Sequence variants of a minibinder against a bacterial PIN domain-containing protein

The target is a PIN domain-containing protein from Bacteria.

Target sequence: MTYLLDTHALLWALTDPSRLGPHAHEVLVNRSSSIVVSAVTAWEIATKHRLGKLPQADALLGAYGRHLDRLGAERLPVSEEHALLAGRLDWAHRDPFDRMLAAQAILESLTLVTADEAFTSLPGITLLW

Starting binder sequence: KSRYIADRVKDLYMQVLGIWIHIDKWPDAVSDENKARLQELGARAKAHAEGDPSEAEVDELEEELNELEAKVKAEIAAN

Backbone model:
Amino acid sequence: MTYLLDTHALLWALTDPSRLGPHAHEVLVNRSSSIVVSAVTAWEIATKHRLGKLPQADALLGAYGRHLDRLGAERLPVSEEHALLAGRLDWAHRDPFDRMLAAQAILESLTLVTADEAFTSLPGITLLW
Amino acid sequence: KSRYIADRVKDLYMQVLGIWIHIDKWPDAVSDENKARLQELGARAKAHAEGDPSEAEVDELEEELNELEAKVKAEIAAN
Repeated sequence: MTYLLDTHALLWALTDPSRLGPHAHEVLVNRSSSIVVSAVTAWEIATKHRLGKLPQADALLGAYGRHLDRLGAERLPVSEEHALLAGRLDWAHRDPFDRMLAAQAILESLTLVTADEAFTSLPGITLLW
Repeated sequence: KSRYIADRVKDLYMQVLGIWIHIDKWPDAVSDENKARLQELGARAKAHAEGDPSEAEVDELEEELNELEAKVKAEIAAN
């Protein structure tokens, strides 16, 4: 089973793993887990840093690849197909980062690691926390 | 600065980030006073990362940051 981290799950994994849900924590400590991090998460962290919501993320951003390597994370780029589904989802949730993560999870058959209850209203997505 | 001191400063800078992640998830639960204090401690952590802080300066930042983290977590838990 392959796991896509949402942005907060990645940030917790790198800063305070005690905040992960118990199943998310088990997945992240298991070396056999296939962990995926989307290019969308890099965009979200960089955006929040620029907007002052994560002011100390500059060091994380400067060494982003090394942090992902330490987790053993595979990078998932954004495709045209991902972007089109993200824009077309019949979902009231407006956050473009979350919409892209949902689209990628659906299209790539990934389990989305998230505590965000907004995703529970989406059919065809598998969630874990 | 020594490698020990540099590693401690790096850990504190990541701790400041961790507190901002809590705030980002529950932005209305945390007081403006504690957010402003975190900005001040974050600036000190950045200055230490870019400078050559003494062990005593790092000890002081660590103590203040741990105290603030407890306050922020308590505010979130009360909400």

Structures and binding effects alike are computational predictions, not experimental measurements.

(1) The mutation p.Tyr13Gln, in binder helix 1, gives a predicted gain over the starting design. Tyr13 lies against target Gln56, Asp58 and Ala59 and hydrogen-bonds to Asp58, whereas glutamine keeps only Ala59. Binder His22 and Asp24 also lose hydrogen bonds, but binder Met14 now meets target Leu14 and His67. The smaller residue may let the helix settle more favorably. This candidate becomes the working design.

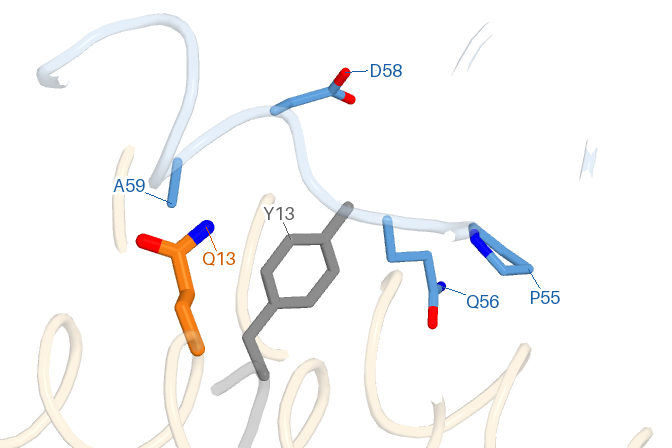
Binder p.Tyr13Gln beside target Gln56, Asp58 and Ala59, with the old side chain gray, the new one orange and target residues blue. The close-ups each come from a single predicted structure, whose polar contacts are dashed; the text follows the consensus of the predictions, so the two can differ.

(2) With p.Gly18Leu in helix 1, predicted binding is far weaker than for the working design. Gly18 only grazes target Trp12 and Thr15, so there may be little room for a side chain. The candidate cannot be placed reliably on the target, leaving that explanation uncertain. Glycine stays.

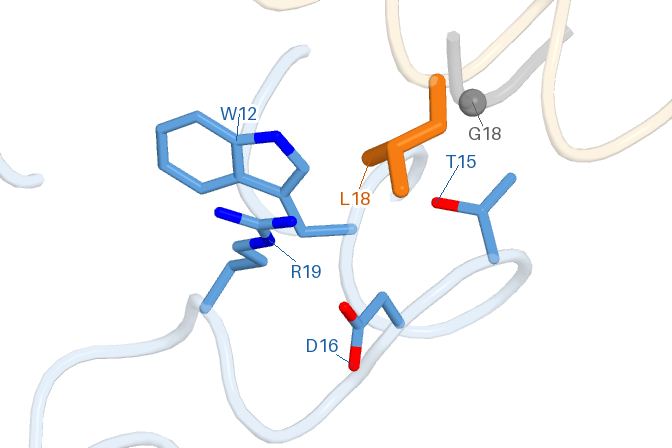
Binder p.Gly18Leu with target Trp12, Thr15, Asp16 and Arg19.

(3) Introducing p.Met14Val into helix 1 causes a large predicted loss. Met14 rests against target Leu14 and His67, while the valine candidate yields no dependable model of the complex. A short, β-branched side chain may both lack the reach and suit the helix poorly. The mutation is dropped.

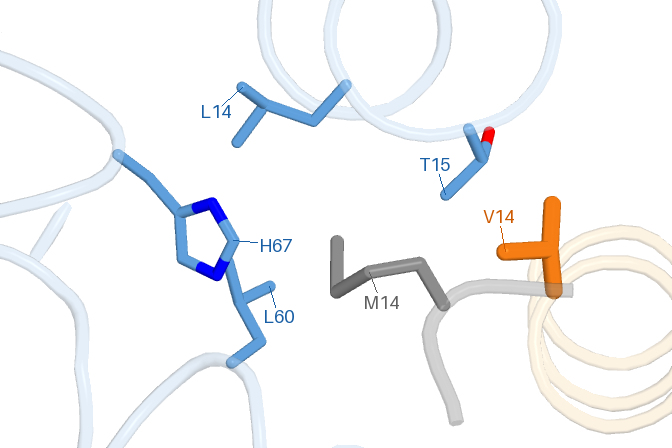
Binder p.Met14Val with target Leu14, Thr15, Leu60 and His67.

(4) At the same position, p.Met14Ser is predicted to bind worse. Serine trades the packing against target Leu14 and His67 for a hydrogen bond to the backbone of target Thr15, and binder Gln13 leaves target Ala59. The polar contact apparently cannot replace methionine's nonpolar surface, and Met14 is retained.

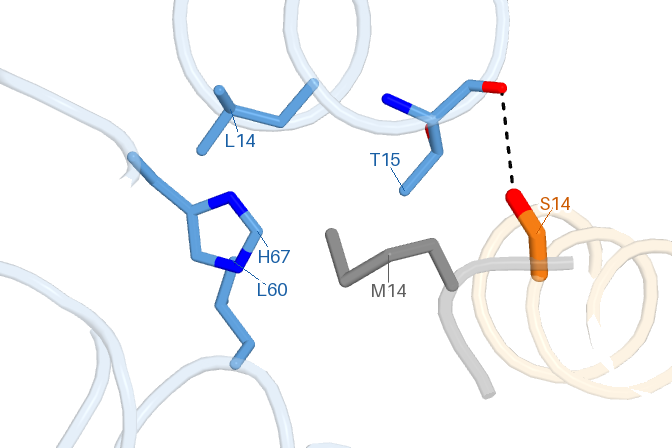
Binder p.Met14Ser with target Leu14, Thr15, Leu60 and His67.

(5) Computed binding goes down sharply with p.His22Lys in helix 1. His22 touches target Trp12 and Arg19 and hydrogen-bonds to target Asp16. Lysine preserves the packing but loses that bond and brings a positive charge near Arg19, which probably repels it. The salt bridge from binder Lys73 to target Asp16 also disappears. Histidine stays.

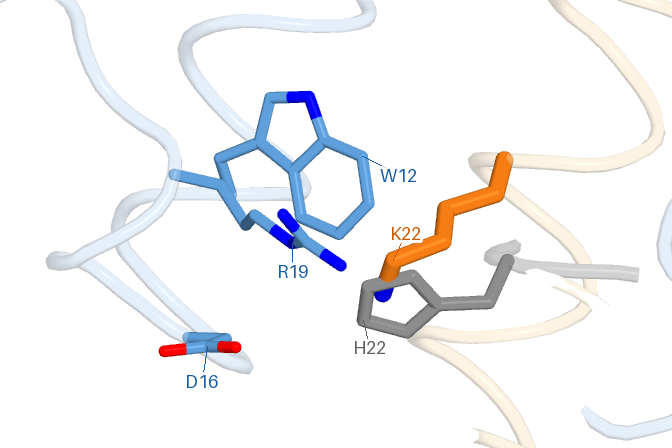
Binder p.His22Lys with target Trp12, Asp16 and Arg19.

(6) The mutation p.Trp26His, in the loop after helix 1, is expected to reduce affinity greatly. Tryptophan brushes target Arg19, whereas histidine brushes target Asp116. Binder Gln13 and Lys73 lose their respective contacts with target Ala59 and Asp16, suggesting that the large ring helps position the binder as a whole. Trp26 is kept.

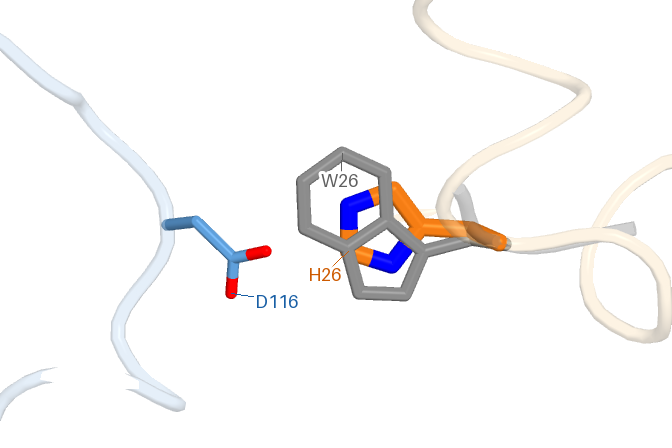
Binder p.Trp26His with target Asp116, the old binder superposed on the new pose.

(7) The candidate carrying p.Leu17Ala in helix 1 is predicted to bind far worse and is set aside. Leu17 nestles among target Thr15, Ala57 and Leu60. No trustworthy binding arrangement emerges for alanine, plausibly because a methyl group cannot fill this largely nonpolar patch.

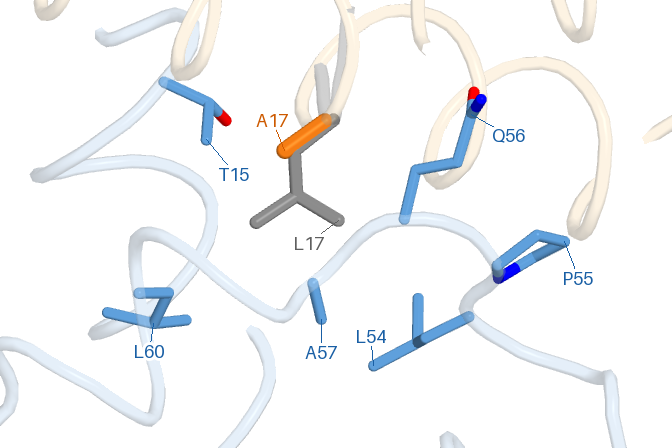
Binder p.Leu17Ala, superposed on the earlier design's pose, with target Thr15, Leu54, Ala57 and Leu60.

(8) Computed binding goes up sharply with p.Lys10Glu in helix 1. Lys10 sits near the similarly charged target Arg66, while glutamate forms a salt bridge with it and lies against target His67. Binder Asp11 also gains a salt bridge to target Arg70. Turning repulsion into attraction at this basic patch likely outweighs the hydrogen bonds lost at target Gln56. The mutation joins p.Tyr13Gln in the working design.

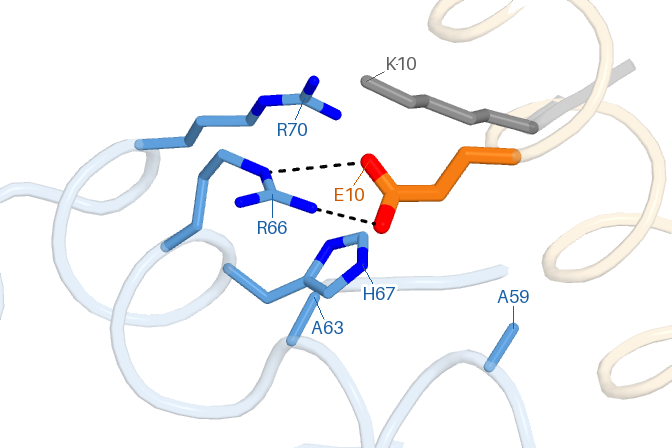
Binder p.Lys10Glu with target Arg66, His67 and Arg70.

(9) For p.His22Phe in helix 1, predicted binding is much weaker. Phenylalanine still contacts target Trp12 and Arg19, but it cannot make histidine's hydrogen bonds to target Asp16 and Arg19. Together with the lysine result, this suggests that the site needs hydrogen bonding without a fixed positive charge. His22 remains.

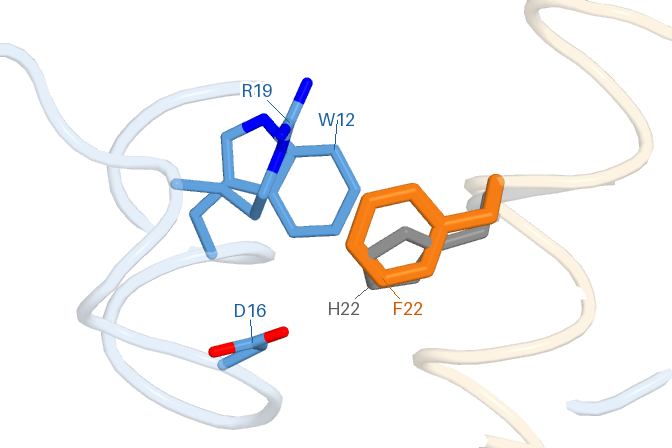
Binder p.His22Phe with target Trp12, Asp16 and Arg19.

(10) The mutation p.Asp7Tyr, early in helix 1, leaves predicted binding essentially unchanged. Aspartate has no persistent partner on the target, and tyrosine leans on target Arg66. This added contact brings no evident benefit, and the mutation is not carried forward.

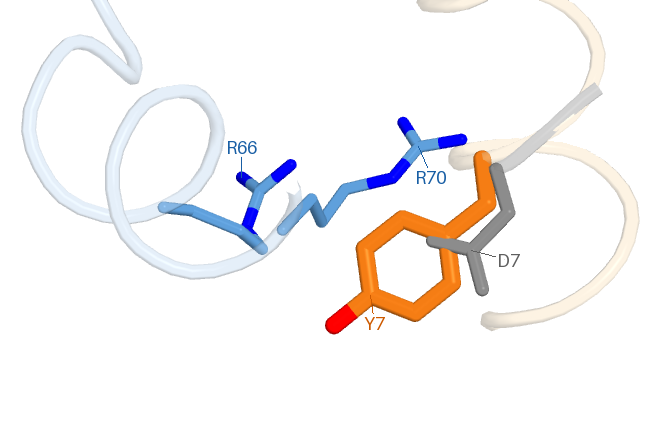
Binder p.Asp7Tyr with target Arg66 and Arg70.

(11) Introducing p.Ile21Leu into helix 1 is expected to enhance affinity. Both isomers contact target Leu11 and Trp12, but leucine also reaches target Thr15. Branching farther from the backbone may fit this hydrophobic surface better, although binder Leu17 loses touch with target Leu54. The working design takes up the mutation.

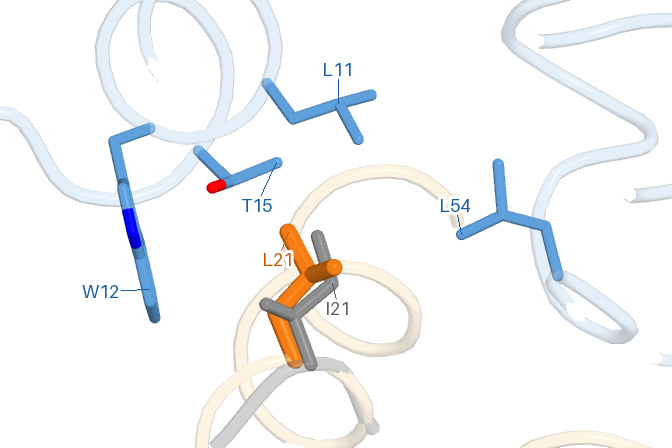
Binder p.Ile21Leu with target Leu11, Trp12, Thr15 and Leu54.

(12) In helix 2, p.Gly42Lys gives a predicted loss. Glycine scarcely reaches target Gln56, whereas lysine lies along it and hydrogen-bonds to both Gln56 and the backbone of target Pro55. However, binder Lys46 loses its salt bridge to target Asp58, which may offset the new contacts. Gly42 stays.

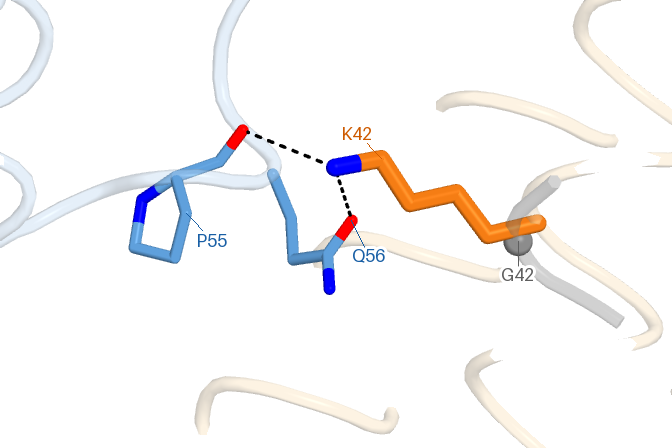
Binder p.Gly42Lys with target Pro55 and Gln56.

(13) With p.Lys73Asn in helix 3, computed binding goes down. A salt bridge to target Asp16 gives way to a hydrogen bond with target Arg19, and binder His22 loses its hold on target Trp12 and Asp16. Lysine, which is retained, seems to supply a complementary charge while supporting the histidine's contacts.

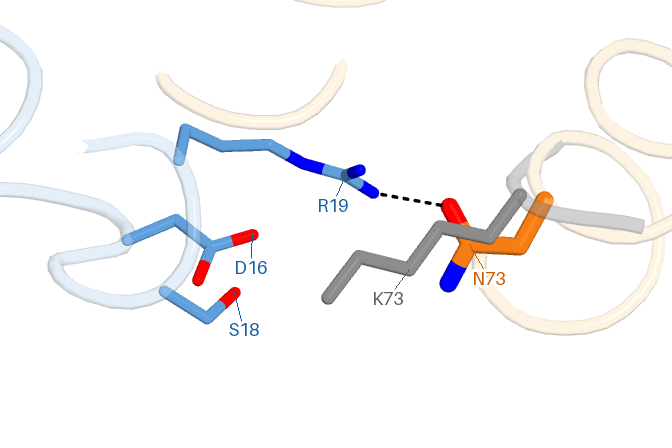
Binder p.Lys73Asn with target Asp16, Ser18 and Arg19.

(14) The candidate carrying p.Gly42Leu in helix 2 is predicted to bind worse and is not adopted. Leucine turns glycine's marginal contact with target Gln56 into packing, so the contacts do not explain the loss. As both lysine and leucine fare worse here, bulk may matter more than charge.

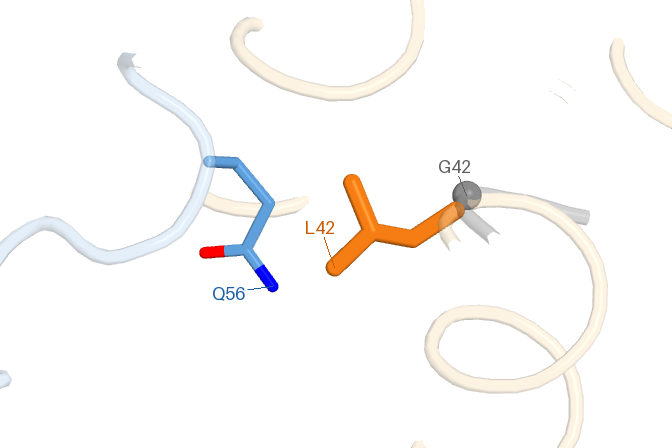
Binder p.Gly42Leu with target Gln56.

(15) Computed binding holds about level with p.Ala56Glu in helix 3. Neither alanine nor glutamate engages the target consistently, as expected for a position outside the interface. The working design keeps alanine.

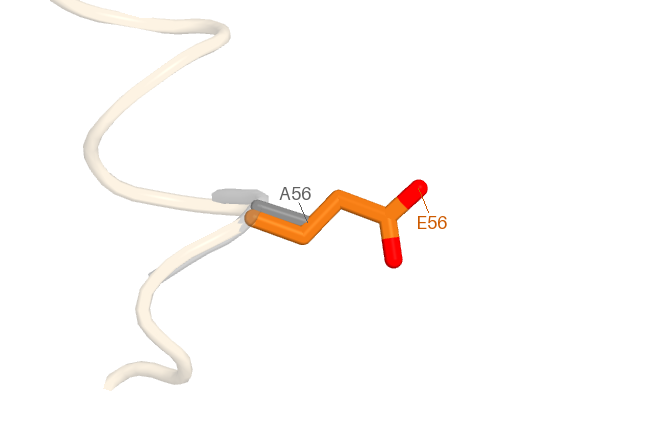
Binder p.Ala56Glu, with no target residue near enough to draw.

(16) Applied to the current working design, p.Met14Ser in helix 1 makes predicted binding weaker. Methionine now spans target Leu14, Leu60 and His67, while serine only skims target Leu14, Thr15 and His67. The salt bridge between binder Lys46 and target Asp58 is also lost. Nonpolar reach again appears important, and methionine stays.

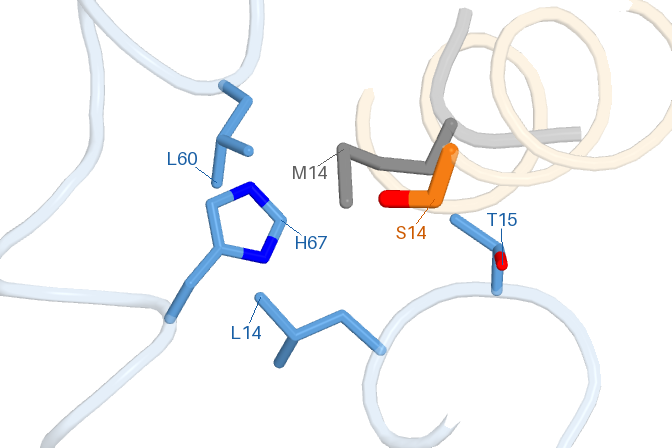
Binder p.Met14Ser with target Leu14, Thr15, Leu60 and His67.

(17) The mutation p.Gly18Tyr in helix 1 brings a large predicted loss. Glycine lightly touches target Trp12 and Thr15, while tyrosine presses against Thr15 and Asp16. Binder Met14, Leu17 and His22 lose packing with target Leu14, Ala57 and Arg19, respectively. Bulk here probably pries the helix from its seat, which would also fit the leucine result. Gly18 is kept.

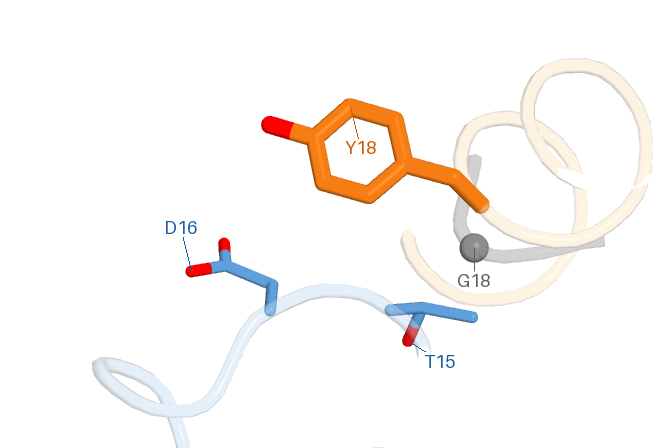
Binder p.Gly18Tyr with target Thr15 and Asp16.

(18) In helix 1, p.Leu17Val is expected to reduce affinity greatly. Valine retains leucine's contacts with target Thr15 and Gln56 but no longer reaches target Ala57 or Leu60. Like alanine, it appears too short for the site, and Leu17 remains.

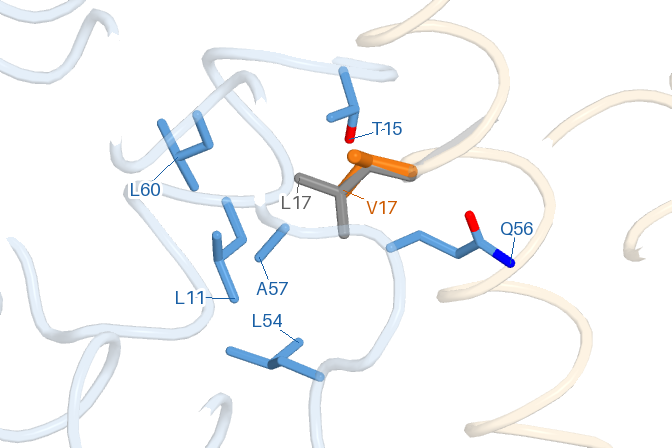
Binder p.Leu17Val with target Thr15, Gln56, Ala57 and Leu60.

The best design overall is p.Lys10Glu/p.Tyr13Gln/p.Ile21Leu. Its interface is modelled with confidence, and its predicted binding is far stronger than that of the starting design.

Final binder sequence: KSRYIADRVEDLQMQVLGIWLHIDKWPDAVSDENKARLQELGARAKAHAEGDPSEAEVDELEEELNELEAKVKAEIAAN

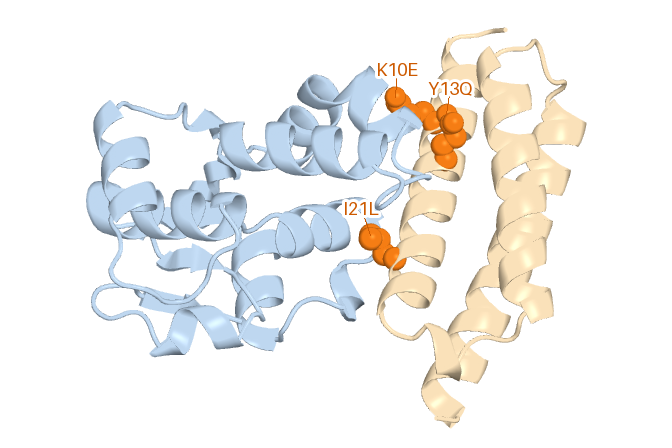
The final complex, with the target pale blue, the binder pale orange and side chains that differ from the start as orange spheres.

Against this target, the predictions favor a binder whose first helix carries most of the interface through nonpolar side chains with enough reach. Binder Met14 covers target Leu14, Leu60 and His67, binder Leu17 extends to target Ala57 and Leu60, and binder Leu21 fits against target Leu11, Trp12 and Thr15. Binder Val16 and Trp20 contact the target loop around Gln56, though neither is varied here. At binder position 13, glutamine is preferred to tyrosine.

Around this core, the predictions favor complementary polar groups. Acidic residues at binder positions 10 and 11 pair with target Arg66 and Arg70, and lysines at binder positions 46 and 73 pair with target Asp58 and Asp16, respectively. Histidine at binder position 22 combines packing against target Trp12 with hydrogen bonds to target Asp16 and Arg19.

On the binder, the predictions argue against shortening residue 14 or 17, placing lysine at 10 or 22, removing the hydrogen bonding at 22, or exchanging Lys73 for asparagine. Light contact does not make a position free to change: binder Gly18 and Gly42 are favored over every bulkier residue tried, and binder Trp26 over histidine.